The binder covers a surface that spans two parts of its target, an HTH MerR-type domain-containing protein from a Verrucomicrobiota bacterium. Near the target's C-terminus, an exposed strand edge lies beside a helix lined with leucine and isoleucine. Nearer the N-terminus, an arginine-rich helix and neighbouring loops offer a more polar patch.

Target sequence: MSKSLSIEELAAEVQEWVQAHRVVPANGQAAEAISERNIRYYRTLGLVDPPLSGGQRGFGEKHKLQLIGIRLLQAHGLPLRRIRELLFGLDERKLRELLHRGAREFGGATPATAGLDFSRPEQWNVTPLVDGFLLVSRSGEPLPPATLRKINDLLKTSI

The starting design is a minibinder of 63 residues: DFYYYTIYIPAGYTKEQAEKIKRKISDIFEADGYDVDANADRNPETGELYITFDLYPRPPPSQ

Structure prediction before any mutation:
């Protein structure tokens, strides 16, 4: 069990690692320092796991590895869509293996993708709401119909 | 169990409207017994507004 981090502490630790290892983006997609905003966005893409616990300190080592992986692959010029294909659904052990191989090959400028299984889909549930809103469940659990009704009623009346 | 939802907001809404929707939907989830961590922002690539909801079940009240 590694540290329990806030999202802000997670961002700071990853930025420190990136700077210490001189990971420089190859394109403009990763020109900015890692931020809370980046982390929340990467979660919507499935690139970073949700926090592990309630409250403000639900981030740990796997989240750190996911973010480091994103930055390393961006340094090789990969767009987020391609990075998602490489990192989606990997557990912590596979992330460490990928990063270890990538770190050796970083000086050689080629990320290692051989042996990665890109056919391991994570199933997300998509529910259309009223007026063009879309609900996506990463946990796979659809909302109960009564809750969906409350949300749709709210959206019909909320401006 | 923890639940994670994203609501994508159609074009024509402002960030302020998304924040209001976030609060109101969070109230629904809180009434259902969850602690809620929610965030509204724009997709930096497309500008599309979205809201994330992280739902954490509360422990039952002590009796």

The binder's first strand pairs with the target strand at Leu134 and Val136, and its helix lies against the target helix running from Thr147 to Leu155. Its second and third strands face the polar patch, from target Arg37 to Thr44. All structures and outcomes here are computed predictions, judged at the interface, and none is a measurement. Each trial makes a mutation in the parent sequence, meaning the best design so far, and is compared with it.

## Trial 1: Q17S

Gln17, in the binder's helix, rests against Ile159, the target's C-terminal residue. Shortening it to serine leaves predicted binding essentially unchanged. Ser17 makes no steady contact with the target, which suggests that this peripheral touch contributes little. The starting design remains the parent sequence.

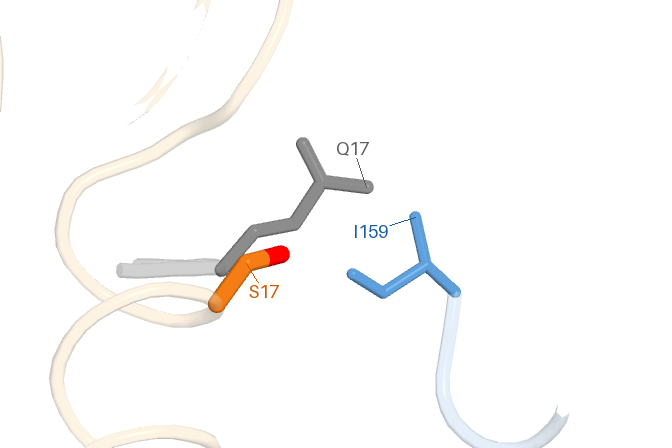
Q17S is shown near target Ile159, with the old side chain in gray, the new one in orange and target residues in blue. The close-ups each come from a single predicted structure, whose polar contacts are dashed; the description keeps to bonds found in a majority of the models.

## Trial 2: F29Y

Phe29 extends from the binder's helix to target Leu143 and Ile151, and tyrosine adds a hydroxyl to its ring. The modelled interface deteriorates. Tyr29 only grazes Leu143, Thr147 and Ile151, while the binder's first strand loses hydrogen bonds from Tyr4 to the backbone of target Arg138 and from Tyr5 to that of Glu141. The hydroxyl probably adds length and polarity that this greasy site accommodates poorly, so Phe29 stays.

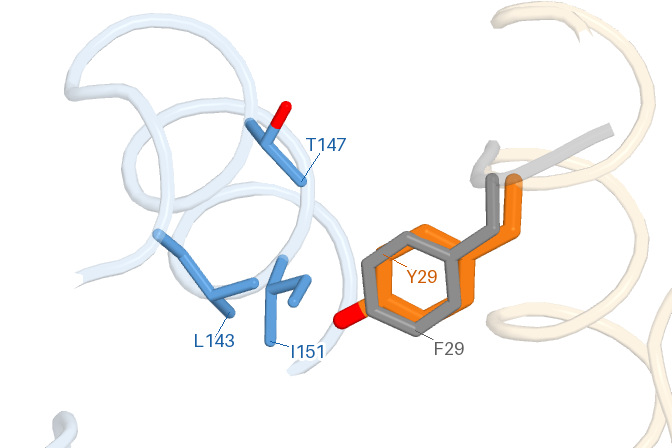
F29Y is shown with target Leu143, Thr147 and Ile151.

## Trial 3: I25V

Ile25, a turn earlier in the binder's helix, lies against target Ile151 and Leu154. With valine, one carbon smaller, predicted binding is about the same. Val25 still reaches both residues, so a shorter branched side chain seems sufficient to cover this hydrophobic spot. With no gain, the mutation is not carried forward.

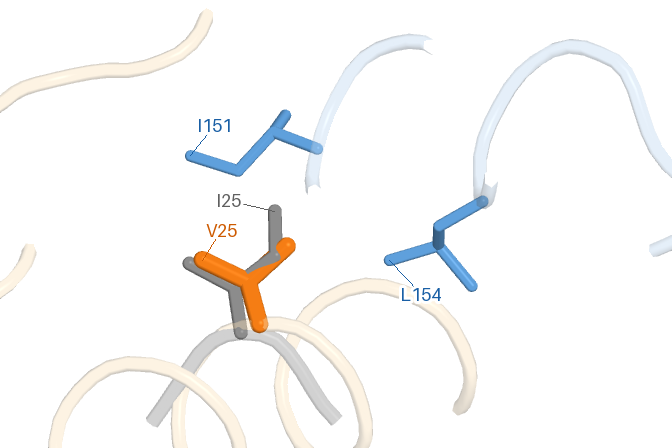
I25V is shown with target Ile151 and Leu154.

## Trial 4: F29I

Isoleucine replaces the binder's Phe29, the ring that meets target Leu143 and Ile151. Predicted binding is weaker. Ile29 loses both partners and merely brushes Thr147, and the binder shifts on the target. Binder Ile28 picks up target Leu154, but Ile21 parts from Leu155, Gln17 parts from Ile159, and Tyr4 loses its backbone bond to Arg138. Hydrophobicity alone is evidently not enough: a short, branched side chain probably cannot fill the space that the ring does. The parent sequence keeps Phe29.

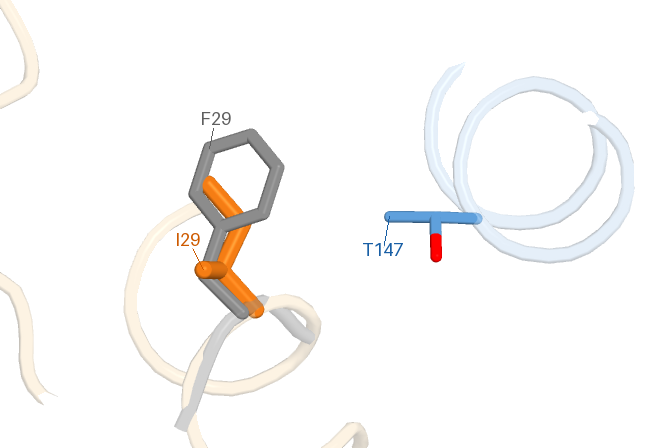
F29I is shown with target Thr147, the old binder laid onto the new pose.

## Trial 5: F2L

Phe2, in the binder's N-terminal loop, touches Ser53 in a target loop. Changing it to leucine makes no real difference to the modelled interface. Leu2 holds the same contact, while binder Tyr56 moves from target Ser53 and Gly54 to Arg57. This light touch apparently needs no aromatic ring, but leucine adds nothing and is not adopted.

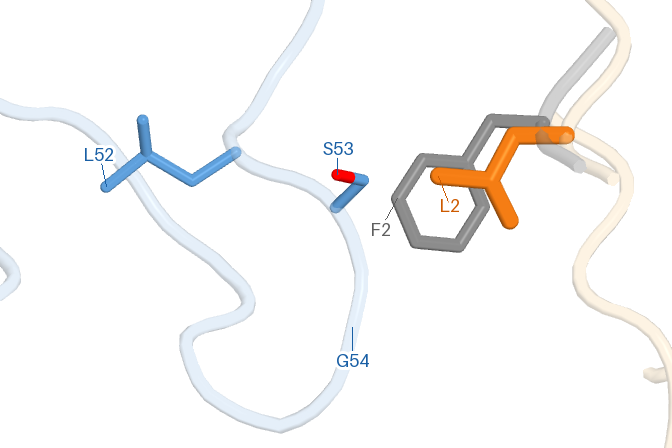
F2L is shown with target Leu52, Ser53 and Gly54.

## Trial 6: T6I

Thr6 sits in the binder's first strand, where its backbone hydrogen-bonds to that of target Val136. Isoleucine keeps the branched shape and replaces the hydroxyl with a larger hydrocarbon group. The modelled interface improves. Ile6 retains the backbone bond and now also presses its side chain against target Thr44 and Val136. Nearby, binder Tyr4 gains contact with Arg43 while giving up Pro50 and its backbone bond to Arg138.

The likely benefit is extra nonpolar surface buried where the two parts of the target site meet, supplied by a residue that suits a strand. T6I becomes part of the parent sequence.

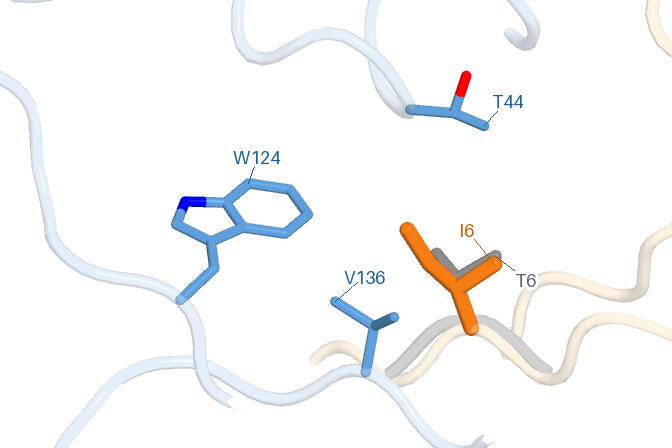
T6I is shown with target Thr44, Trp124 and Val136.

## Trial 7: K24R

In the new parent sequence, Lys24 of the binder's helix lies along target Leu154 and Ile159. Arginine preserves the charge, and predicted binding holds level. Arg24 stays against Leu154 and trades the Ile159 contact for a hydrogen bond to Thr157. Either long side chain can presumably cover the leucine with its stem, and a hydrogen bond at the rim may be worth little when water competes for it. Lys24 is retained.

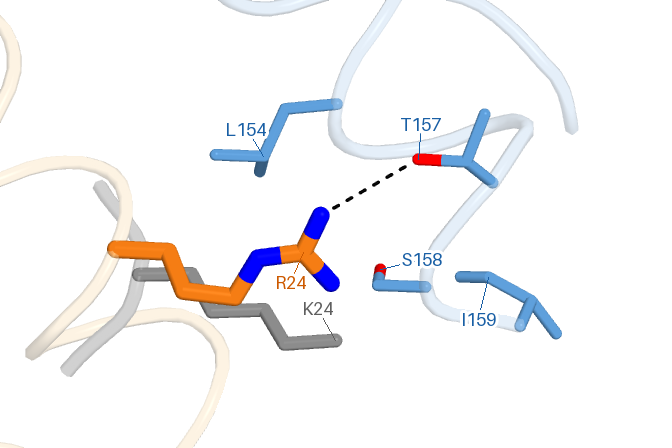
K24R is shown with target Leu154, Thr157, Ser158 and Ile159.

## Trial 8: D32E

Asp32, in the binder's helix, forms a hydrogen bond with target Thr147 and a salt bridge with Lys150. Lengthening it to glutamate neither helps nor harms the modelled interface. Glu32 keeps both interactions and leans on Thr147, while binder Phe29 loses the contact it has with that threonine in the parent sequence. The site seems to accept a carboxylate at either reach, and Asp32 stays.

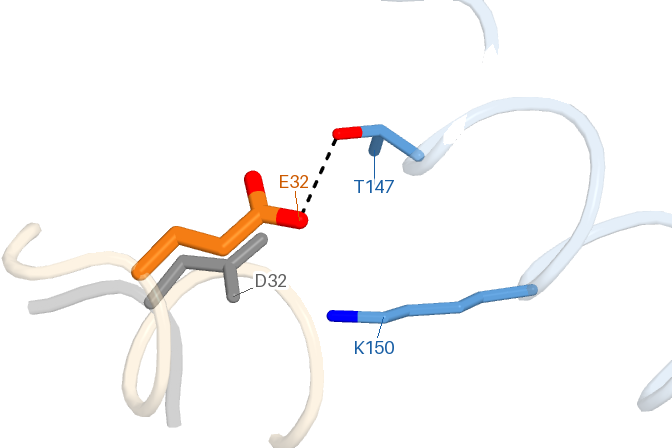
D32E is shown with target Thr147 and Lys150.

## Trial 9: P10Y

Pro10, in the loop after the binder's first strand, sits against target Gly132 and Phe133. With tyrosine in its place, predicted binding weakens. Tyr10 makes a backbone hydrogen bond to Gly132 and touches Gly132 and Leu134, but leaves Phe133. Elsewhere, binder Ile7 gains Phe133, and Phe2 moves from Ser53 to Pro50.

The contacts alone do not clearly explain the loss. Proline may hold the loop in a useful shape while covering Phe133, a role that the new hydrogen bond would not replace. The mutation is dropped.

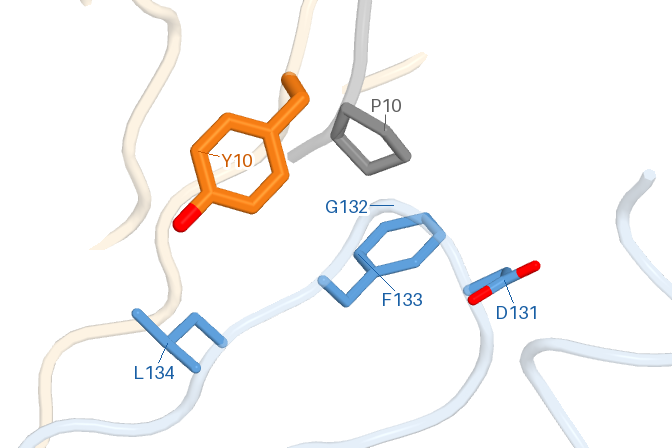
P10Y is shown with target Asp131, Gly132, Phe133 and Leu134.

## Trial 10: Y3L

Tyr3, at the start of the binder's first strand, rests on target Glu141. Leucine here gives much the same predicted binding. Leu3 also touches Glu141, and the neighbouring Phe2 gains a contact with target Leu52. Neither the ring nor the hydroxyl appears essential at this position, and the parent sequence is left as it is.

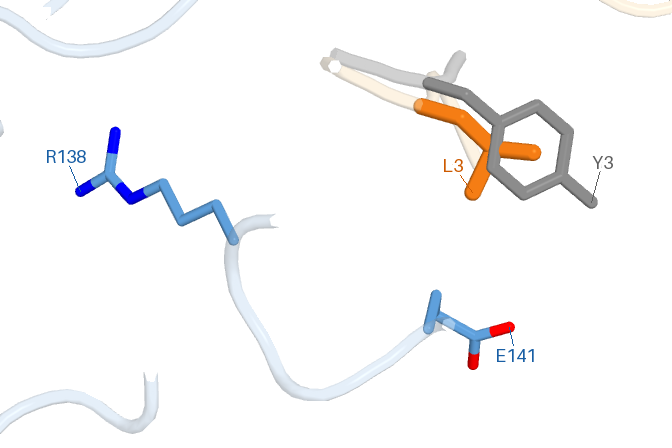
Y3L is shown with target Arg138 and Glu141.

## Trial 11: F29M

Binder Phe29, which in the parent sequence contacts target Leu143, Thr147 and Ile151, is exchanged for the flexible methionine. The result is a poorer modelled interface. Met29 reaches only Leu143. Binder Ile21 loses target Leu155, Ile28 gains Leu154, and Phe2 swaps Ser53 for Pro50.

Tyrosine, isoleucine and methionine have each loosened the contact with Ile151. Together they suggest that the site selects for the size and flat, nonpolar shape of phenylalanine, which is kept.

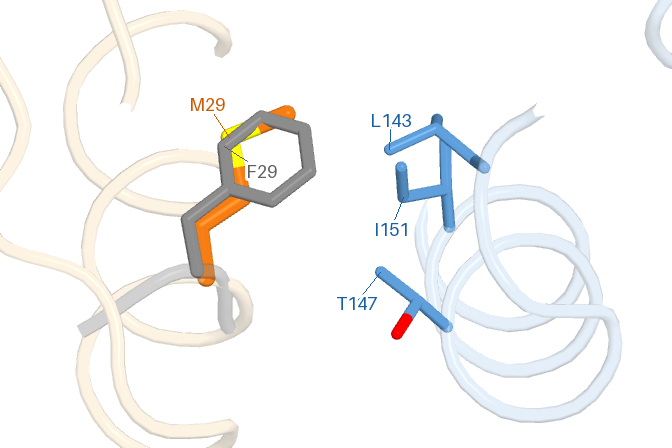
F29M is shown with target Leu143, Thr147 and Ile151.

## Trial 12: I9Q

Ile9 ends the binder's first strand and lies against target Phe133. The mutation puts a polar glutamine there, and predicted binding is far weaker. Gln9 still touches Phe133 and even adds a hydrogen bond to the backbone of Asp131, so lost partners do not account for the drop. Phe133 is also surrounded by binder Pro10, Tyr13 and Ile21, and placing an amide in this largely nonpolar cluster probably costs more than the bond returns. Ile9 remains.

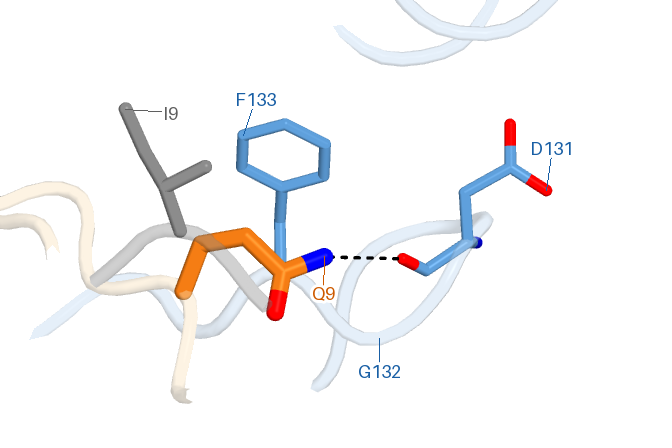
I9Q is shown with target Asp131, Gly132 and Phe133, the old binder laid onto the new pose.

## Trial 13: S62N

Ser62, in the binder's C-terminal tail, has no steady contact with the target. The modelled interface is indifferent to its replacement by asparagine. Asn62 finds no lasting partner either, as might be expected for a polar exchange away from the binding surface. The parent sequence is unchanged.

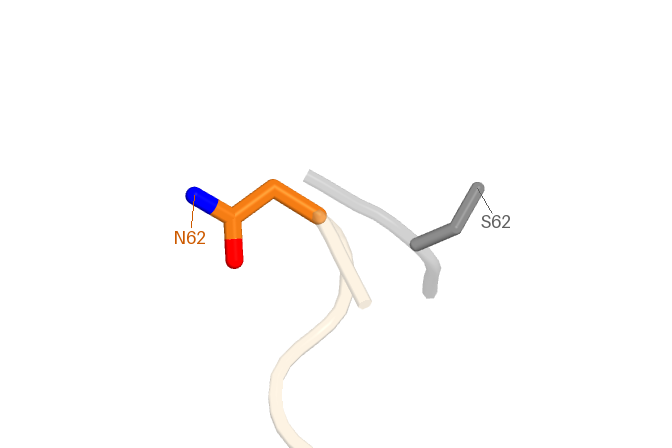
S62N is shown with the old binder laid onto the new pose and no target residue close enough to be drawn.

## Trial 14: I25A

Ile25 of the binder's helix, in contact with target Ile151 and Leu154, is cut back to alanine. This weakens predicted binding. Ala25 scarcely reaches either residue. Binder Tyr4 regains its backbone bond to target Arg138 and lies against it, and Phe2 shifts from Ser53 to Pro50, but these changes do not compensate. Since valine was tolerated, the position seems to need enough nonpolar bulk to bridge the two helices, which a methyl group lacks. Ile25 is kept.

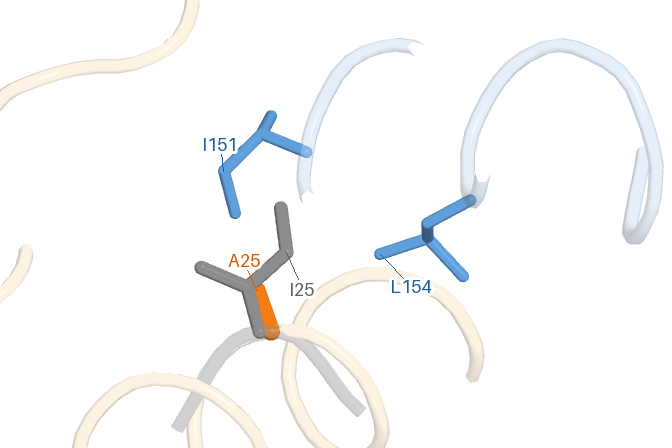
I25A is shown with target Ile151 and Leu154.

## Trial 15: I7N

Ile7, in the middle of the binder's first strand, meets target Leu129. When it becomes asparagine, the modelled interface deteriorates sharply. Asn7 only skims Leu129, Phe133, Leu134 and Leu135, although binder Tyr8 gains contact with Leu134. The amide faces hydrophobic side chains with no obvious hydrogen-bonding partner, and asparagine is also less suited to a strand than isoleucine. Both factors probably contribute, and the mutation is discarded.

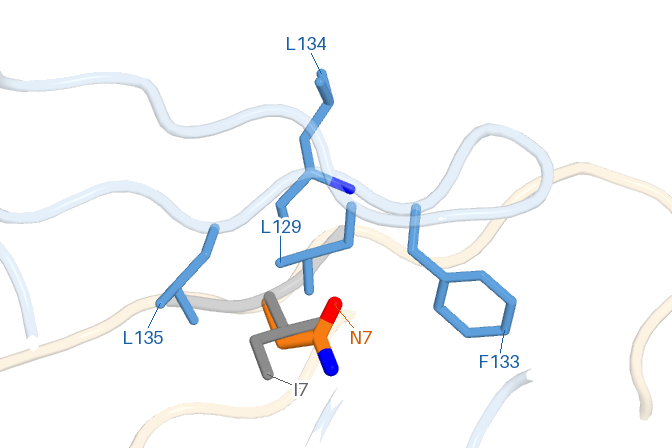
I7N is shown with target Leu129, Phe133, Leu134 and Leu135.

## Trial 16: F2Y

In the parent sequence, Phe2 of the binder's N-terminal loop touches target Ser53 and Gly54. Adding a hydroxyl to make tyrosine gives stronger predicted binding. Tyr2 now rests on target Pro50 and hydrogen-bonds to Arg43. Binder Asp35 also gains a salt bridge with target Arg57, and Tyr56 moves from Gly54 to that arginine.

Leucine made no difference here, and Phe2 reached Pro50 in several weaker designs, so the gain plausibly comes from the added polar interactions. The hydroxyl that fared poorly at position 29 has an arginine to pair with in this setting. F2Y is carried forward.

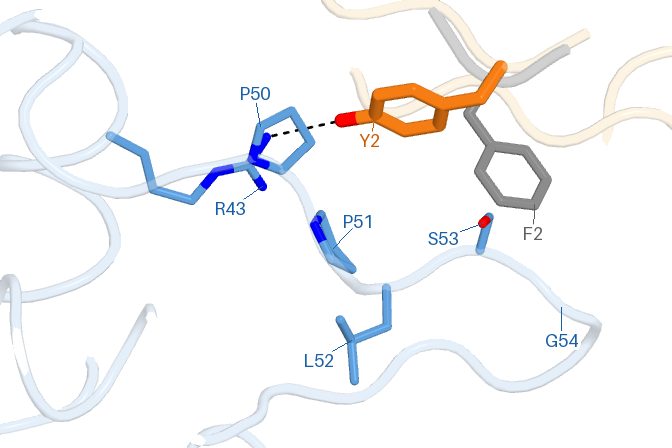
F2Y is shown with target Arg43, Pro50, Pro51, Leu52, Ser53 and Gly54.

## The resulting design

The best design overall is F2Y/T6I: DYYYYIIYIPAGYTKEQAEKIKRKISDIFEADGYDVDANADRNPETGELYITFDLYPRPPPSQ

Its predicted binding is far stronger than that of the starting design, and its interface is modelled with confidence. In this complex, binder Ile6 touches target Trp124 as well as Thr44 and Val136.

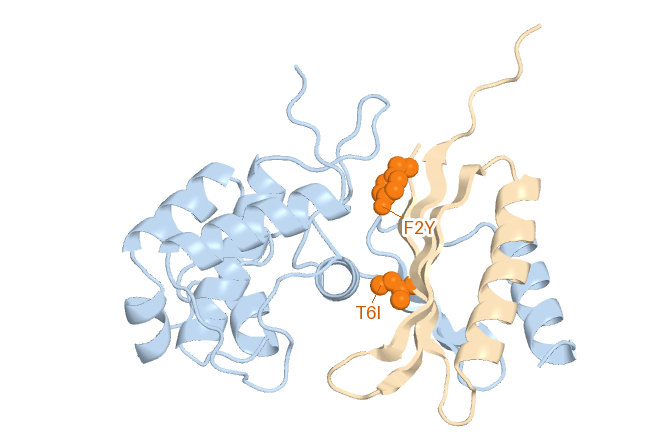
The whole final complex is shown with the target in pale blue, the binder in pale orange and the side chains that differ from the start as orange spheres.

## What this target wants

The predictions favor a binder strand that pairs with target Leu134 and Val136 and carries branched hydrophobic side chains. Isoleucine suits position 6 against Thr44 and Val136, position 7 against Leu129 and Leu135, and position 9 against Phe133, with proline following at 10. Along the target helix, they favor phenylalanine at binder position 29, against Leu143 and Ile151, and isoleucine or valine at 25, against Ile151 and Leu154.

Polar groups do best in the models where the target offers a partner. Tyrosine at binder position 2 pairs with Arg43, and either acidic residue at 32 meets Thr147 and Lys150. Binder Asp35, Asp41 and Asp54 form salt bridges with target Arg57, Arg37 and Arg43 respectively, though no trial tests their importance. Positions 3, 17, 24 and 62 tolerate the mutations tried without gaining from them.

Above all, the predictions argue against polar amides at binder positions 7 and 9, even when one brings a new hydrogen bond. They also disfavor shrinking position 25 to alanine, putting tyrosine in place of Pro10, and exchanging Phe29 for a side chain that is more polar, shorter or more flexible.